# Side-chain swaps in a nanobody against a GCN5-related N-acetyltransferase

The starting design is a 121-residue nanobody that sits against a helix and neighbouring loops and strands of a GCN5-related N-acetyltransferase from Thermoproteaceae. All structures here are computer models, and all effects on binding are predicted from them, not measured.

Target: MRSGIEVRQCGLNIIDLVEDLERRIFRPSEVYTRGFLEWLCENCSNSSYVAVKDGVYVGYIITCIDRPGQGHVVSLGVLAEYRRMGVGRLLMCSSICRLRGIVDSIVLEVRVSNDAAINLYRSLGFRIHHTIPGYYSDGESAYFMVLDNEYLNQAYLKCQCGSEQG

Starting binder: EVQLVESGGRLVRTGGSLRLSCAASGDTFSIPVIGWFRQAPGKEREVVAEINVARGRIWHADFVKGRFTISRDNAKNTVYLQMNSLKPEDTAVYYCAAYIRLPGGGFLLHWGQGTQVTVSS

In silico complex, binder last:
Amino acid sequence: MRSGIEVRQCGLNIIDLVEDLERRIFRPSEVYTRGFLEWLCENCSNSSYVAVKDGVYVGYIITCIDRPGQGHVVSLGVLAEYRRMGVGRLLMCSSICRLRGIVDSIVLEVRVSNDAAINLYRSLGFRIHHTIPGYYSDGESAYFMVLDNEYLNQAYLKCQCGSEQG
Amino acid sequence: EVQLVESGGRLVRTGGSLRLSCAASGDTFSIPVIGWFRQAPGKEREVVAEINVARGRIWHADFVKGRFTISRDNAKNTVYLQMNSLKPEDTAVYYCAAYIRLPGGGFLLHWGQGTQVTVSS
């Protein structure tokens, strides 16, 4: 593990680190409060992860099950100095693989201007379903993106989800 | 539909006490977290205290620790902020806010209209 990126489950035991990551990654208007992050880490920990490189927490994903059959990527963030290393894809794939056999779709919201994130999501089979006007506090719209049931098996292959293969 | 209605803000003297109330109504069963924020003149809105509705876990910002206490009356769907040892720097509009799930997914911090607290020297 010395030069690689390690993925660990996100939970209450590391909430201080998740809160720090949140504040360093997102705009102040997008930062979730401590109490909400705690709720997310308690209720969504089974499909949520942190990324660690050389002992440093560099990113996280929180993915919840909204209702039977639907996963929801609530937050995904990577520290700017660690972006170009595949951390975001690794985190997304960790959630996607964990949800295999549990959900029929995975959904998320993303700023319409965030081309890098949109390209990542499209590479995993997410497609834009519709636009949510004025979703963010600064007035920017969000794309609502869906990884639909018909594309999930390809996403599992792209993420190399292989509990039987490993 | 969730509605949050704050009450109890008023003028108090330095060293005094005040209790704010936030009555939550509508589709409140699924609210994961509810809390108090404040915005002083010329400053950004900041979180004061929060409560995890299901588990009752509470959190207070360091600047109010030992002076303010958040609590909830489950039967009344009401959240309180007990404010003791008030200082002029506590002067602000206090907002009740809750995270709610949007119909398409995601969470949005939903705000009440606010209640003015003024602490006089």

Numbering is sequential along each chain, not by an antibody scheme. Binder P32 and V33 (CDR1) and F107 (CDR3) cover target F36 and W39. Binder E50 (CDR2) and Y99 (CDR3) hydrogen-bond to target T33, while binder arginines pair with target E42 and D66. Each step swaps residues in the incumbent, the best binder so far.

## I58P/Y99H

Q: I58 in CDR2 has no steady contact; Y99 lies against target Y32, T33 and F36. Would I58P/Y99H be expected to lose grip?

A: Yes, its predicted grip loosens, so the start remains the incumbent. H99 keeps only target F36 and probably cannot reach the T33 backbone, though proline may also strain CDR2.

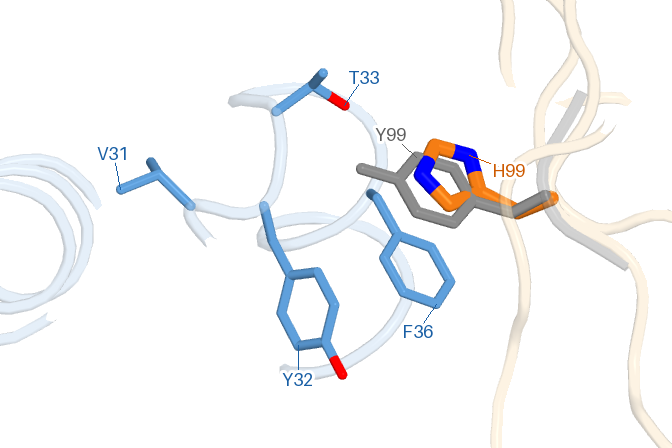
Y99H near target Y32, T33 and F36, with the old side chain gray, the new one orange and target residues blue. Dashes in these pictures mark polar contacts in a single prediction; the text counts only contacts that most of the models share.

## P32A/Y99F/F107G

Q: P32 and F107 touch target F36 and W39, and Y99 bonds to the target T33 backbone. Is P32A/Y99F/F107G predicted to bind worse than the incumbent?

A: Yes, far worse. No reliable pose emerges, but losing an aromatic ring and a hydroxyl plausibly costs both packing and hydrogen bonding.

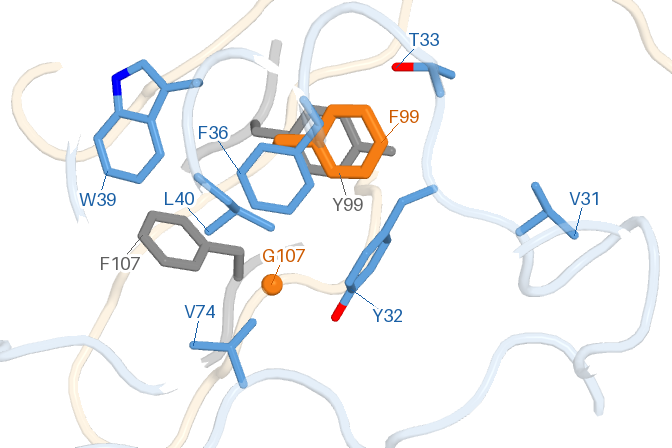
Y99F and F107G beside target T33, F36 and W39.

## P32D/G106Q

Q: P32 rests on target F36 and W39; the G106 backbone in CDR3 bonds to target H72 and E109. Is P32D/G106Q predicted to bind more strongly?

A: No, it appears weaker. D32 keeps only target W39, Q106 bonds to target E109, and binder R101 loses its salt bridge. A charge beside aromatic rings and a displaced CDR3 are both possible causes.

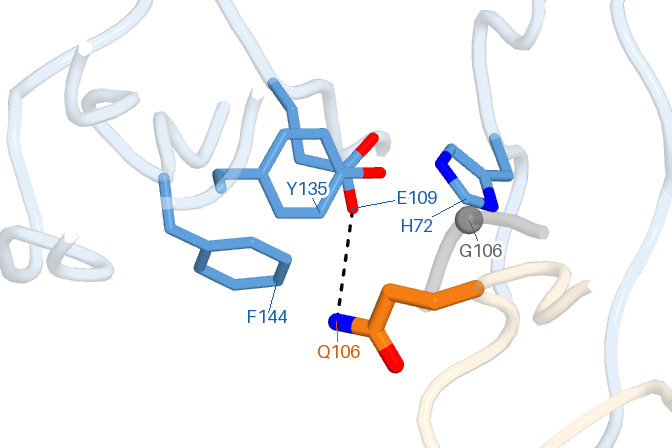
G106Q near target H72, E109 and Y135.

## R55K/G105A

Q: R55 in CDR2 pairs with target E42, and G105 in CDR3 grazes target D66, H72 and E109. Does R55K/G105A favour or disfavour modelled binding?

A: It favours predicted binding and becomes the incumbent. K55 keeps the salt bridge and also packs against target E42, while A105 brushes target I132, Y135 and F144. Binder G106 and L108 engage target Y135 in place of binder L102. Either swap could be improving the fit.

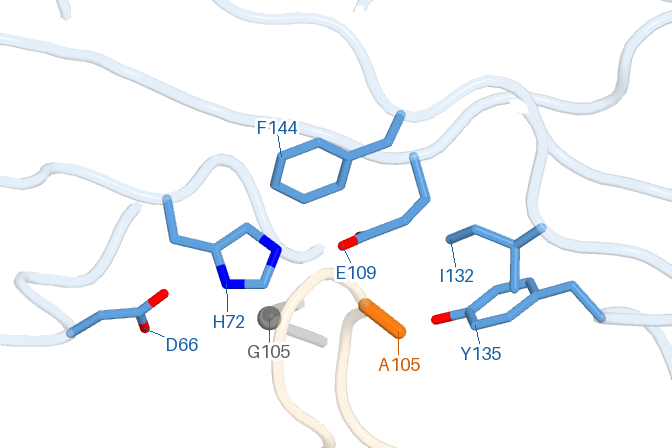
G105A among target H72, I132, Y135 and F144.

## E50D/Y99N

Q: E50 bonds to target T33 and the G35 backbone; Y99 covers target Y32, T33 and F36. How does E50D/Y99N alter the predicted interaction?

A: It is greatly diminished, and the binder cannot be placed with confidence. Both side chains are shorter, so they probably fall short of their partners.

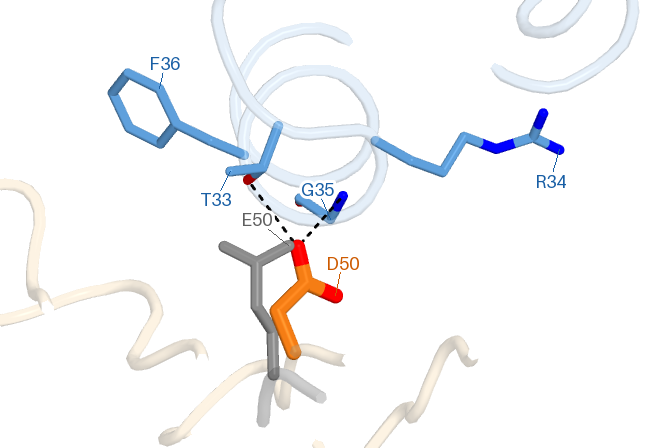
E50D beside target T33 and G35.

## R101N/G106L

Q: R101 in CDR3 engages target D66 and H72; the G106 backbone bonds to target E109 and Y135. Would R101N/G106L be expected to lose grip?

A: Yes, its predicted grip loosens sharply. N101 and L106 only skim the target, without the salt bridge or hydrogen bonds. Leucine may disturb a loop shape that glycine allows, though its effect is not isolated.

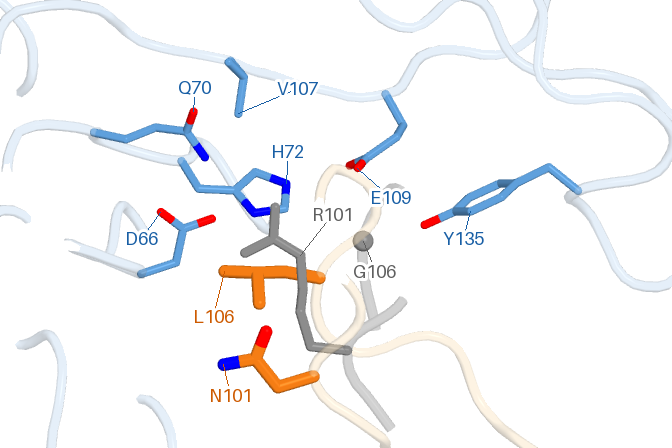
G106L and R101N near target D66, H72 and E109.

## P32L/G104E

Q: P32 meets target F36 and W39; the G104 backbone in CDR3 bonds to target H130. Is P32L/G104E predicted to bind worse than the incumbent?

A: No, it is better in the model, and both swaps carry forward. L32 rests on target W39, and the E104 backbone bonds to target R67. Binder V33, G106 and F107 gain target F36, D66 and L40 respectively, although G106 releases target E109 and Y135. The loops seem to settle into better hydrophobic packing.

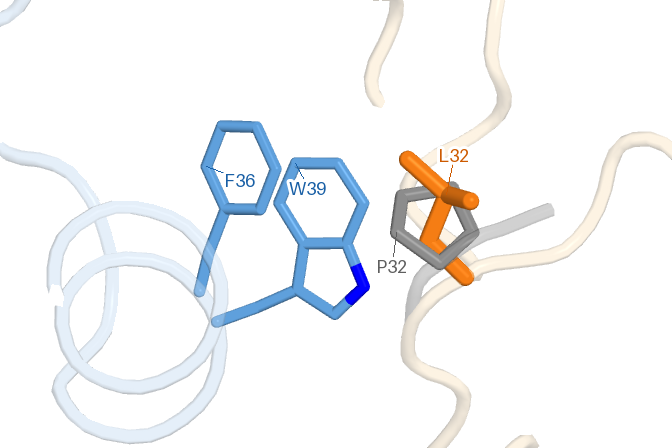
P32L beside target F36 and W39.

## L32F/Y99F/G106N

Q: L32 touches target W39, Y99 bonds to target T33, and G106 to target D66 and H72. Is L32F/Y99F/G106N predicted to bind more strongly?

A: No, it appears far weaker. Without a dependable pose, added bulk and the missing tyrosine hydroxyl remain only candidate explanations.

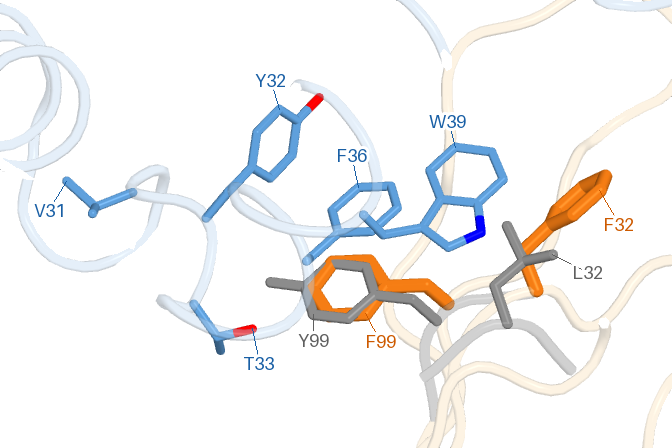
Y99F and L32F near target T33, F36 and W39.

## N52D/E104R

Q: N52 in CDR2 now just brushes target W39 and E42; the E104 backbone bonds to target R67. Does N52D/E104R favour or disfavour modelled binding?

A: It disfavours predicted binding. R104 keeps the backbone bond, but D52 puts a negative charge near target E42, making repulsion a likely cause.

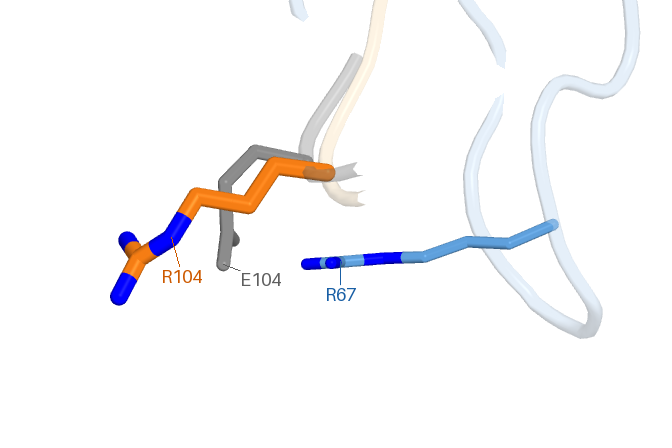
E104R beside target R67.

## R101L/E104R/A105G

Q: R101 pairs with target D66, E104 bonds to target R67, and A105 skims the surface around target H72. How does R101L/E104R/A105G alter the predicted interaction?

A: It is enhanced, giving a new incumbent. The swapped residues do not explain why: L101 gives up the salt bridge, R104 sits near the likewise positive target R67, and G105 makes only glancing contact. Binder F107 now reaches target C64, so better ring burial may outweigh those costs.

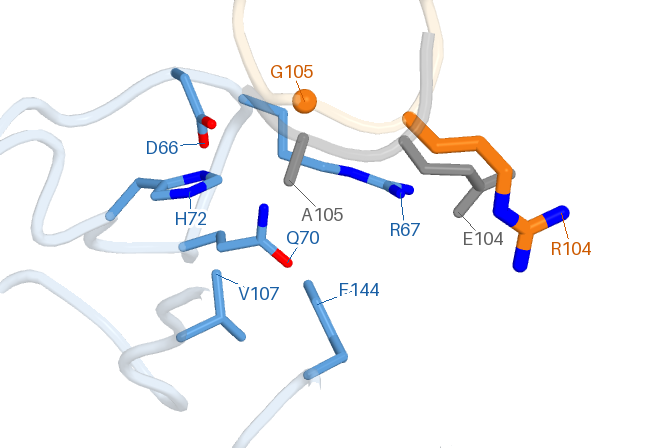
A105G and E104R near target D66, R67 and Q70.

## L101Y/F107W

Q: L101 grazes target D66; F107 nestles among target F36, W39, L40, C64 and V74. Would L101Y/F107W be expected to lose grip?

A: Yes, its predicted grip is much looser, and its placement is uncertain. Tryptophan may be too large for this pocket, though Y101 adds bulk too.

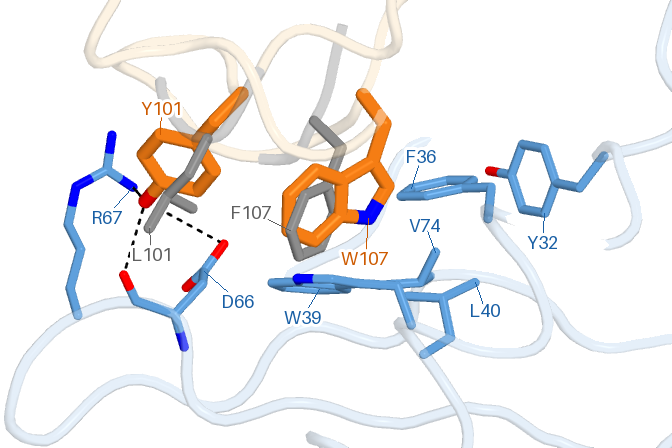
F107W and L101Y among target F36, W39, L40 and D66.

## L32P/I58T

Q: L32 lies against target W39, while I58 has no lasting contact. Is L32P/I58T predicted to bind worse than the incumbent?

A: Yes, worse. P32 still touches target W39 and T58 has no steady partner, but binder F107 loses target C64. Leucine may help seat that ring indirectly.

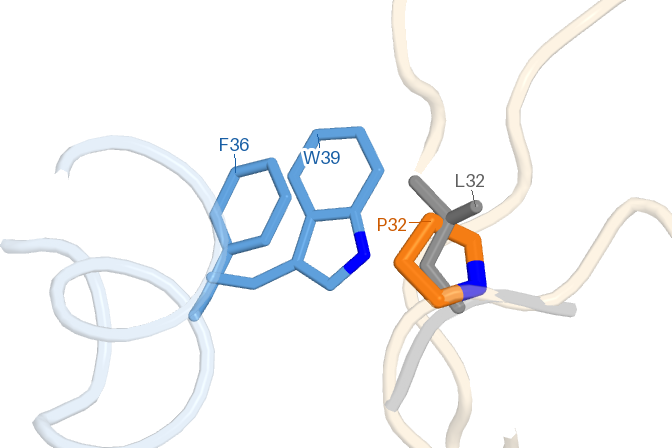
L32P beside target F36 and W39.

## E50N/K55N/Y99N

Q: E50 and Y99 hold target T33, and K55 leans on target E42. Is E50N/K55N/Y99N predicted to bind more strongly?

A: No, it appears much weaker. N50 and N55 hardly reach the target, and N99 retains only target F36. Binder R57 also loses its salt bridge to target E38. Asparagine is polar but probably too short to rebuild this network.

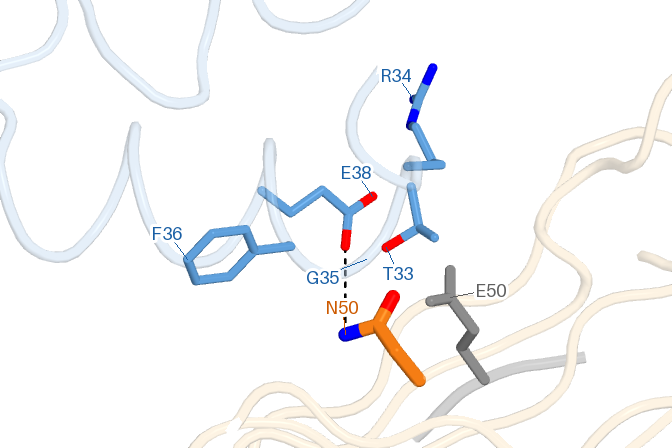
E50N near target T33, G35 and E38.

## L32P/K55R

Q: L32 contacts target W39, and K55 contacts target E42. Does L32P/K55R favour or disfavour modelled binding?

A: It strongly disfavours predicted binding, although P32 keeps target W39 and R55 forms a salt bridge with target E42. Binder F107 again loses target C64, which hints at a cost of proline, but the contacts do not explain the size of the drop.

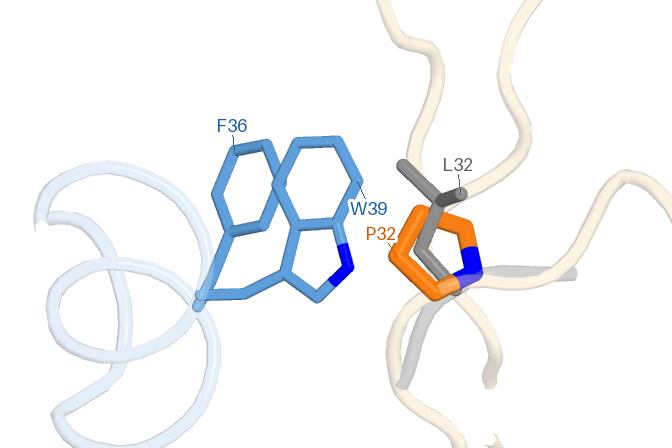
L32P next to target F36 and W39.

## L32F/G106S/F107N

Q: L32 touches target W39, the G106 backbone bonds to target D66, and F107 fills the hydrophobic pocket. How does L32F/G106S/F107N alter the predicted interaction?

A: It is severely diminished, with no trustworthy pose. Small, polar asparagine is probably a poor substitute for the buried ring, though the other swaps may contribute.

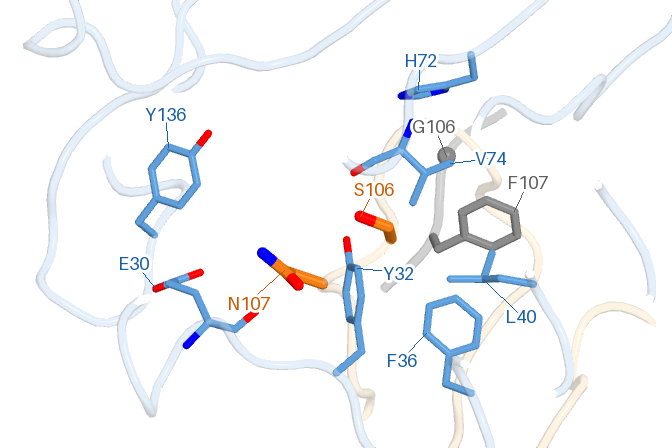
F107N and G106S, laid onto the earlier design's pose, near target F36, L40, H72 and V74.

## The resulting design

The best design overall comes from the R101L/E104R/A105G step. It differs from the start by P32L/R55K/R101L/G104R, has a confidently modelled interface and is predicted to bind far better.

Final binder: EVQLVESGGRLVRTGGSLRLSCAASGDTFSILVIGWFRQAPGKEREVVAEINVAKGRIWHADFVKGRFTISRDNAKNTVYLQMNSLKPEDTAVYYCAAYILLPRGGFLLHWGQGTQVTVSS

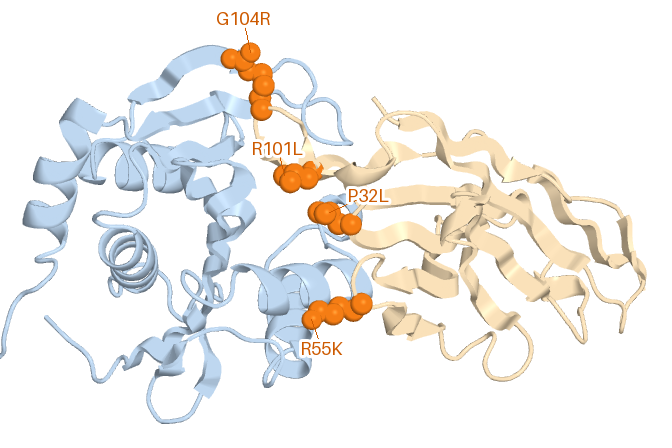
The whole final complex, with the target pale blue, the binder pale orange and side chains that differ from the start as orange spheres.

## What this target wants

The predictions favour a polar anchor beside a hydrophobic patch, though no swap is tested alone. Binder E50 and Y99 supply the reach and hydrogen bonds around target T33. Binder F107 suits the pocket of target F36, W39, L40, C64 and V74, while binder L32 and V33 cover target W39. Every variant replacing binder G106, whose backbone bonds to the target, fares worse.

At the edge, the models favour positive binder K55 and R57 facing target E42 and E38. Salt bridges alone are a poor guide, since the best design gives up the one to target D66.

The predictions argue against shortening binder E50 or Y99, dropping that tyrosine's hydroxyl, resizing F107, or placing acids at binder positions 32 and 52.